# Side-chain swaps in a nanobody against a HipA N-terminal domain-containing protein

The target was a HipA N-terminal domain-containing protein from Actinomycetes, possibly a single domain of it.

Target sequence: MTRTLLVHLEGVLAGTLSMSSGGTLSFEYDEDYRSGPDPTPLSLSMPLATRRHKQRAVLPFVQGLLPDNVQALEAMARTFQVSARSPFALLEHIGHDVAGALQLVRPGEPSEDAAADRSSR

Starting nanobody, numbered sequentially along the chain: QVQLQESGGGLVQPGGSLRLSCAASGSFSSNAWMGWYRQAPGKQREPVAISIRSIILEYAEPVKGRFTISRDNAQNKVYLQMNSLKPEDTAVYYCWLFDPSTWSESWGQGTQVTVSS

Predicted structure:
């Protein structure tokens, strides 16, 4: 079964990151995001002109969201009981704390922490 | 550096409840993750409940439905409400903090929880 994460940039849904049962990553930009005012690509290797991106472009983007510190990756893998060699599995748990203004959220999970911070100010 | 101080451990009968508390002080990100591990005699330390911000909560399977983690970000405290305690919950419980700004973890000294008739 394909697993998915919703990818938000500064609180706006930018697209969907997916992993196949075989571990192959893909990303699809949200169409309203692509066609909205002044959209920003999530990576230079994933231009907005292409709606769907496959493993070769997506993997470096995903790896860039994670620390390169092996001890940190192992602590997270131990804590969440997932493989340290699966960027997607790690992001399912740490997606709120990745680099930049990105938040990666499992479908159906509350993203209220980020939204509440903006609305409760 | 980070200091973590646990409290609330003790001896309780099966079916009883305890509430663990952990206060964090020192230098760490406001986005730090906090939670609880435990270590039973002769076993490896294992995660019990983790709070990633106030929204994302992760529980070990044996404690789901019985334990509830909660957090006071203003006071940098994390709590573990443990209900319906069983003898297999007997362990030293450790407060855990992970700072995503430095990708480093910190541990408390531990508090003993004993569930016995």
């Amino acid at each position: 079964m394909t697993r998915t994460l919703l990818v938000h940039l500064e609180g706006v849904l930018a697209g969907t990151l997916s992993m196949s049962s075989g571990g192959t990553l893909s990303f699809e930009y949200d169409e309203d995001y692509r066609s909205g005012p002044d959209p920003t690509p999530l990576s230079l290797s994933m231009p907005l002109a292409t709606r769907r991106h496959k493993q070769r472009a997506v993997l470096p983007f995903v790896q860039g969201l994670l620390p390169d510190n092996v001890q940190a990756l192992e602590a997270m893998a131990r804590t969440f009981q997932v493989s340290a060699r699966s960027p997607f599995a790690l992001l399912e748990h740490i997606g709120h704390d990745v680099a930049g203004a990105l938040q990666l959220v499992r479908p159906g999970e509350p993203s209220e922490d980020a939204a509440a911070d903006r609305s409760s100010r | 550096q980070v200091q973590l101080q646990e409290s609330g451990g003790g001896l309780v009968q099966p079916g009883g409840s305890l509430r663990l508390s952990c206060a964090a002080s020192g230098s760490f990100s406001s986005n730090a993750w906090m939670g609880w591990y435990r270590q039973a005699p002769g076993k490896q330390r294992e995660p019990v409940a983790i709070s990633i911000r106030s929204i994302i909560l992760e529980y070990a399977e044996p404690v789901k439905g019985r334990f509830t983690i909660s957090r006071d970000n203003a006071q940098n405290k994390v709590y573990l409400q443990m209900n319906s305690l069983k003898p297999e919950d007997t362990a030293v419980y450790y407060c855990w903090l992970f700072d995503p700004s430095t990708w480093s973890e910190s541990w408390g000294q531990g508090t003993q929880v004993t569930v016995s008739s």

All structures and binding effects described here were predicted by computation, and none was measured.

## 1. R53G

The swap R53G was strongly disfavored by the calculation, leaving the starting design as the incumbent. In the binder's CDR2 loop, Arg53 had formed a salt bridge with target Asp97 and a hydrogen bond to the backbone of target His96. Glycine has no side chain to do either job, which may explain why the variant had no reliable predicted binding mode.

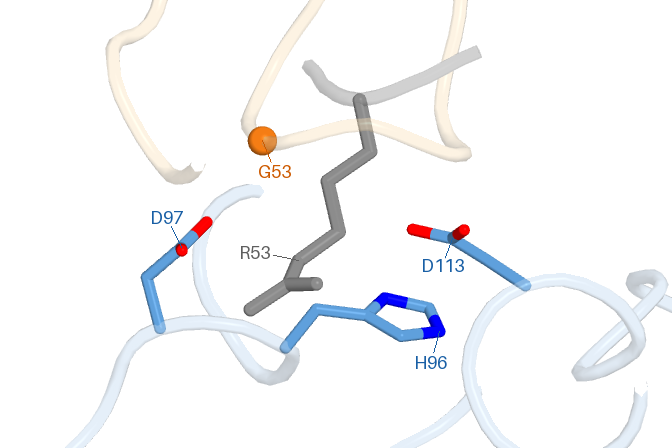
R53G laid onto the incumbent's pose, with the old side chain in gray, the new residue in orange, and target His96 and Asp97 in blue. These views use one predicted model apiece and draw its polar contacts as dashes; a bond that most other predictions lack is treated as absent in the text.

## 2. W33M and P100R

Together, W33M and P100R were strongly favored by the calculation, and both entered the incumbent. In CDR1, Met33 kept tryptophan's packing against target Phe80 and Ile94 but gave up Met76 and Asp97. In CDR3, Pro100 had only rested against target Asp97, whereas Arg100 added a salt bridge to it and hydrogen bonds to the backbones of Ile94 and Asp97. Binder Phe98 also gained contact with target Ala72. The new polar bonds plausibly helped, but neither swap could be credited alone.

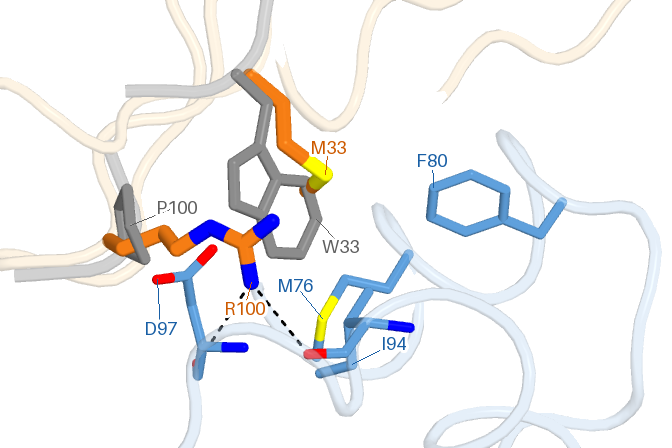
W33M and P100R beside target Met76, Phe80, Ile94 and Asp97.

## 3. S54E

The calculation disfavored S54E. Ser54 in CDR2 had no consistent partner, and glutamate only grazed target Arg121, while binder Tyr37 lost its hydrogen bond to target Arg78. So marginal a charge pairing apparently offered little in return.

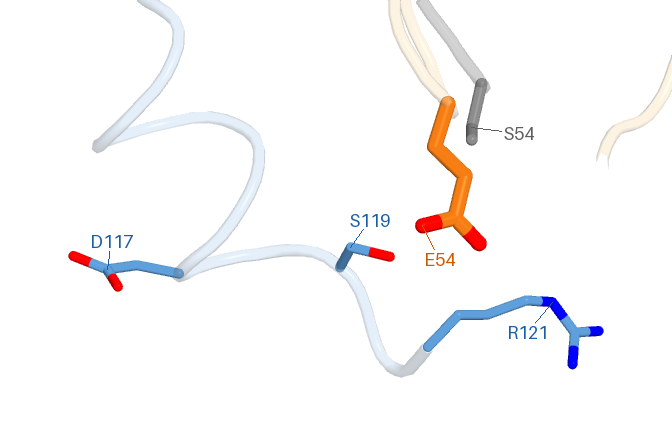
S54E with target Asp117, Ser119 and Arg121.

## 4. I50E

I50E was heavily disfavored. Ile50 in CDR2 had packed against target Thr79 and Phe80, and the glutamate variant could not be placed with confidence. Burying a carboxylate beside an aromatic ring costs it its surrounding water, a likely source of the penalty.

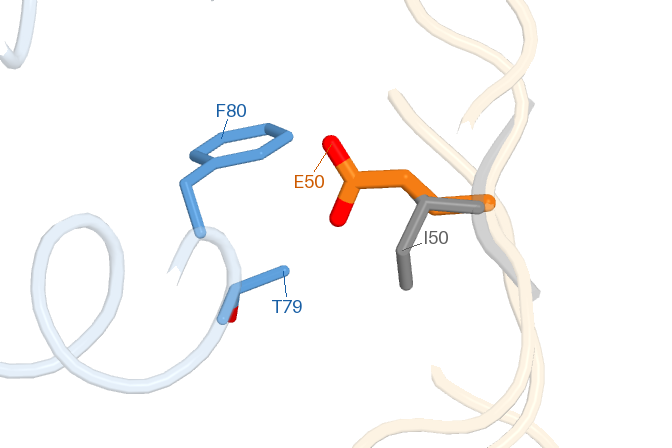
I50E overlaid on the incumbent's pose near target Thr79 and Phe80.

## 5. R100H

The swap R100H was disfavored by the calculation. Binder His100 still lay against target Asp97, but the salt bridge and the hydrogen bonds to the target backbone were gone. Histidine is shorter than arginine and mostly neutral, suggesting that reach, charge or both mattered here.

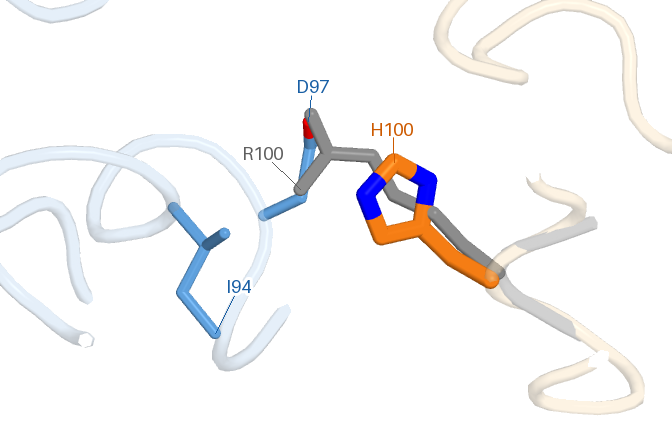
R100H beside target Ile94 and Asp97.

## 6. R100D

At the same position, R100D was strongly disfavored, so Arg100 stayed. No convincing complex emerged. Aspartate cannot donate arginine's hydrogen bonds and would bring a negative charge close to target Asp97. That repulsion could explain a larger penalty than histidine's.

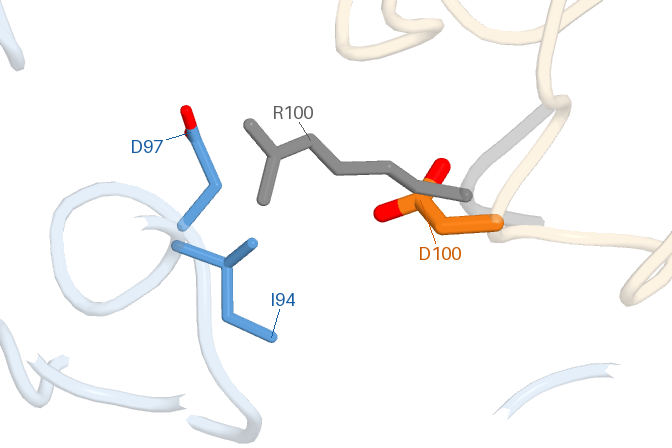
R100D superimposed on the incumbent's pose, with target Ile94 and Asp97.

## 7. S30L and E105Y

The calculation strongly disfavored S30L combined with E105Y. Ser30 in CDR1 had made no stable contact, while Glu105 in CDR3 had formed a salt bridge with target Arg78. Tyrosine could not supply that charge, but with two swaps and no dependable pose, the cause remained open.

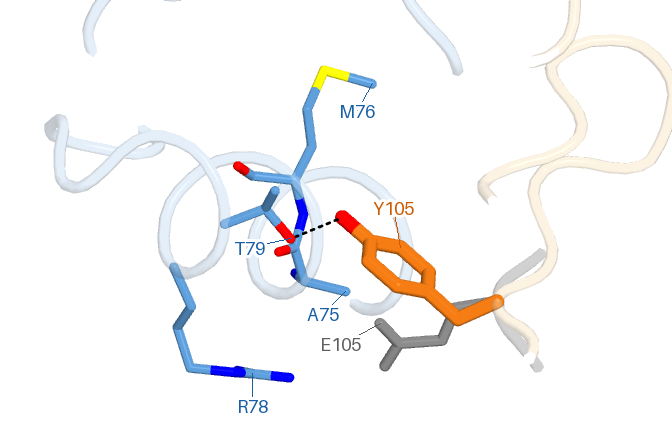
E105Y with target Ala75, Met76, Arg78 and Thr79.

## 8. R53Y

R53Y was sharply disfavored. Binder Arg53 had hydrogen-bonded to the backbone of target His96 and both packed and paired with Asp97, whereas the variant's placement was uncertain. Tyrosine offers bulk and a hydroxyl group yet fared poorly, as glycine had, pointing to a need for positive charge.

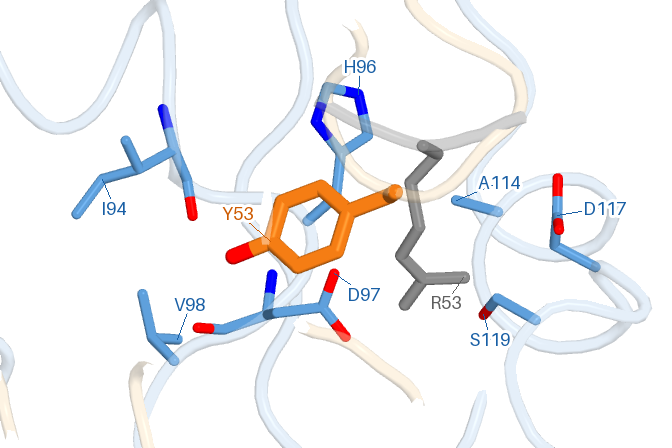
R53Y laid onto the incumbent's pose near target Ile94, His96, Asp97 and Val98.

## 9. S30R

On its own, S30R was strongly disfavored by the calculation. Binder Ser30 had no lasting target contact to lose, and the variant gave no trustworthy pose, so the contacts did not explain the result. This sensitivity at position 30 was a further reason not to blame trial 7 solely on E105Y.

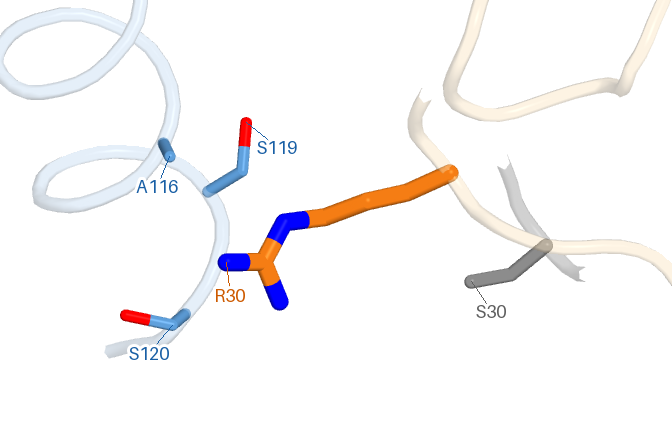
S30R with target Ala116, Ser119 and Ser120.

## 10. R53L and R100P

The pair R53L and R100P was heavily disfavored. It removed both binder arginines that had formed salt bridges with target Asp97, and no reliable complex was predicted. Neither leucine nor the restored proline offers a charge or side-chain hydrogen bonds, a plausible explanation, although their separate costs were unknown.

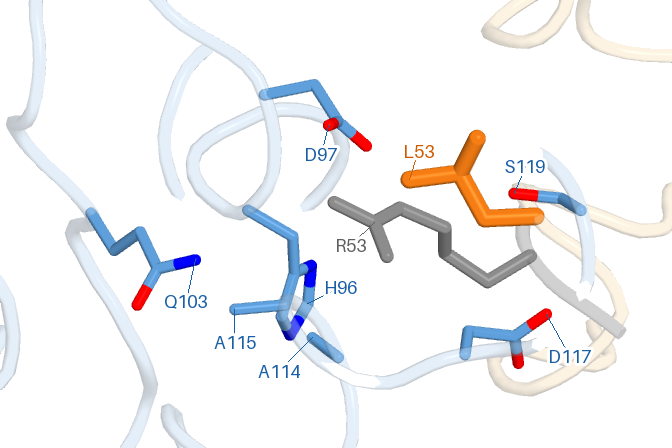
R53L overlaid on the incumbent's pose near target His96, Asp97 and Gln103.

## 11. E58N

The calculation favored E58N, which joined Met33 and Arg100 in the incumbent. Glu58 in CDR2 had packed against target Phe80 and His93, hydrogen-bonded to His93 and formed a salt bridge with Arg106. Asn58 kept only the Phe80 contact, so the contacts alone did not account for the gain. Perhaps a shorter, neutral side chain sat more comfortably beside the ring, since a salt bridge does not always repay the cost of shedding water.

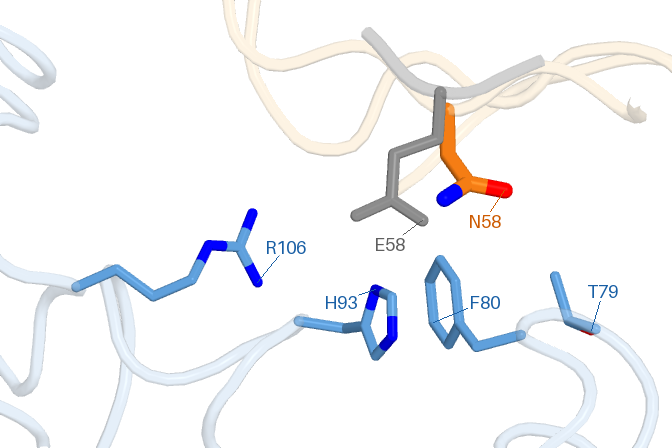
E58N with target Thr79, Phe80, His93 and Arg106.

## 12. F98L and W103Y

Combining F98L with W103Y was strongly disfavored. In CDR3, Phe98 had covered Ala72, Ala75 and Met76 on a target helix, while Trp103 had touched target Pro67, Met76 and Ile94. The variant could not be positioned reliably. Its smaller side chains may have covered this hydrophobic patch poorly, though either swap could have dominated.

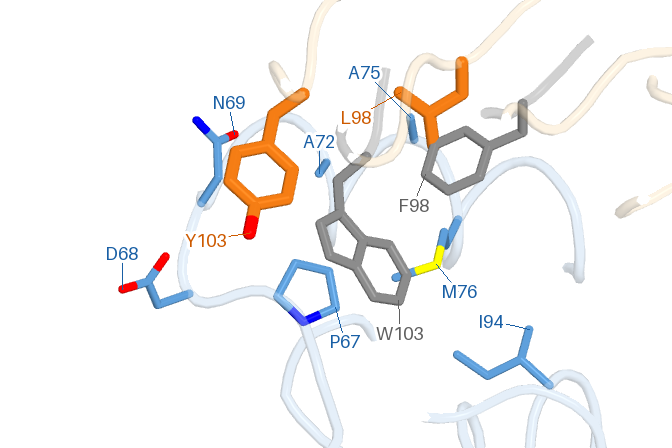
F98L and W103Y with target Pro67, Ala72, Ala75, Met76 and Ile94.

## 13. N58M

N58M was strongly disfavored by the calculation. Binder Asn58 had rested against target Phe80, but methionine, despite being more hydrophobic, yielded no credible pose. Both glutamate and methionine are longer than asparagine, so the site may have preferred a compact polar residue.

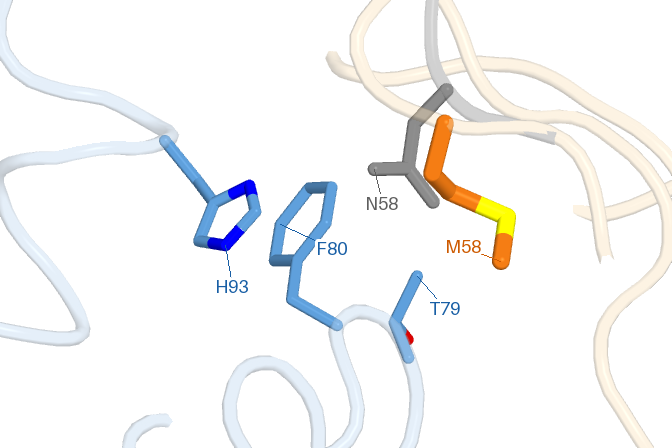
N58M superimposed on the incumbent's pose, with target Thr79, Phe80 and His93.

## 14. N31Q and I50T

The calculation disfavored N31Q together with I50T. In CDR1, Gln31 kept asparagine's packing against target Asp97 and added a hydrogen bond. Binder Thr50 retained target Thr79 but lost Phe80. Binder Asn58 also lost Phe80, while framework Pro47 gained target Gln81. Reduced coverage of Phe80 may have outweighed the additions, consistent with I50E, but neither swap was tested alone.

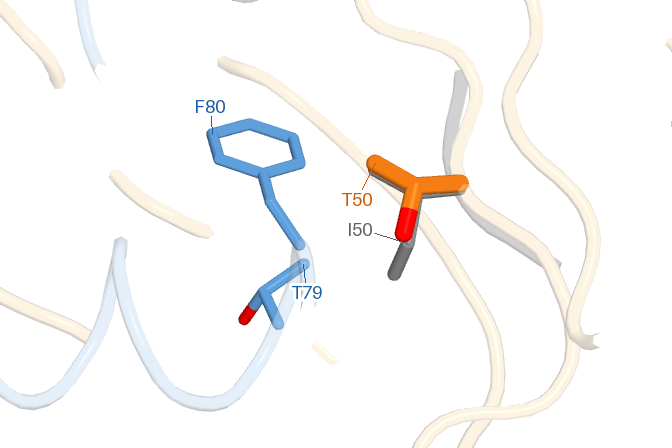
I50T beside target Thr79 and Phe80.

## 15. N31L and M33Y

N31L with M33Y was sharply disfavored. Binder Leu31 only brushed target Asp97, where asparagine had packed, and binder Tyr33 kept target Ile94 but exchanged Phe80 for Met76. Binder Trp103 lost its own Met76 contact, while Glu105 gained target Ala75. The rigid tyrosine may have disturbed neighboring packing, or leucine may have been a poor partner for a carboxylate.

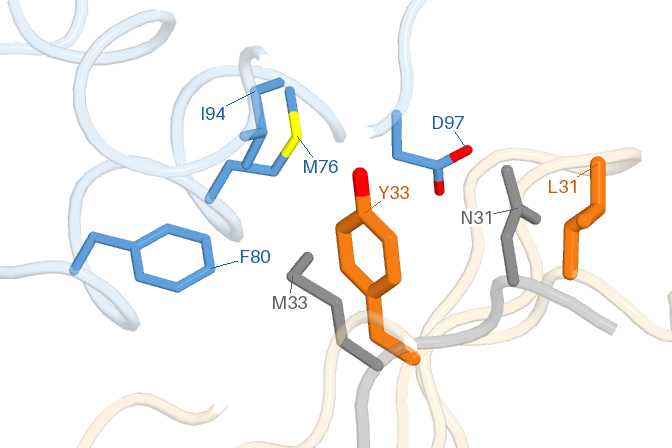
N31L and M33Y with target Met76, Phe80, Ile94 and Asp97.

## 16. I52V

I52V was strongly disfavored by the calculation. Ile52 in CDR2 had packed against target Phe80, whereas valine merely skimmed His96 and Asp97, and the pose shifted. Binder Arg53 and Ile56 lost their packing against target Asp97 and His96, respectively, while binder Leu57 reached Phe80 and Trp103 reached Ala72. A single methylene group apparently helped hold the loop in place.

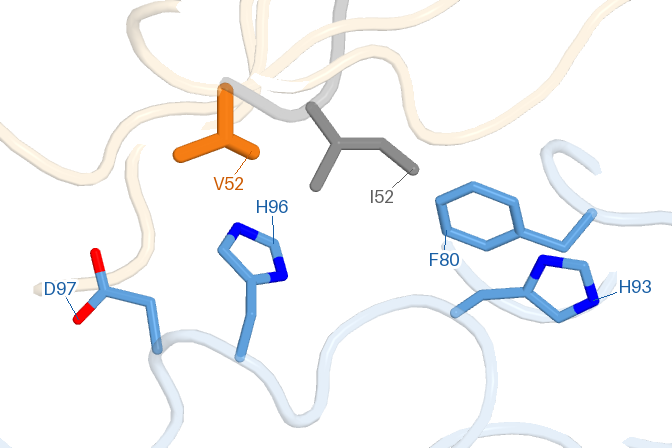
I52V with target Phe80, His93, His96 and Asp97.

## The final design and what the target wants

The best design carried W33M, E58N and P100R. It was strongly favored over the start, and its interface was predicted with moderate confidence.

Final sequence: QVQLQESGGGLVQPGGSLRLSCAASGSFSSNAMMGWYRQAPGKQREPVAISIRSIILNYAEPVKGRFTISRDNAQNKVYLQMNSLKPEDTAVYYCWLFDRSTWSESWGQGTQVTVSS

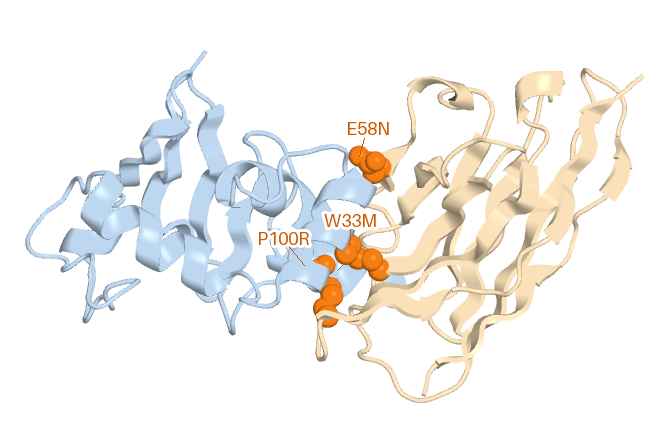
The final complex, with the target in pale blue, the binder in pale orange, and the side chains changed by W33M, E58N and P100R as orange spheres.

The predictions favored long, positively charged hydrogen-bond donors around target Asp97. In the final model, binder Arg53 supplied the salt bridge, Arg100 bonded to the backbones of target Ile94 and Asp97, and Asn31 packed alongside.

Around target Phe80, they favored closely fitted nonpolar side chains, namely binder Met33, Ile50 and Ile52, bordered by the compact, neutral Asn58. The binder's large aromatics Phe98 and Trp103 covered the patch around target Met76, and its Glu105 paired with target Arg78, although these positions were changed only in double swaps. Binder Tyr37, Pro47 and Trp96 contacted target Thr79 and were never varied.

The predictions argued against replacing either arginine, placing acids at binder positions 50, 54 or 100, shortening Ile52, lengthening Asn58, or putting a bulky residue at position 30. They appeared to reward well-matched charge and shape more than added contacts.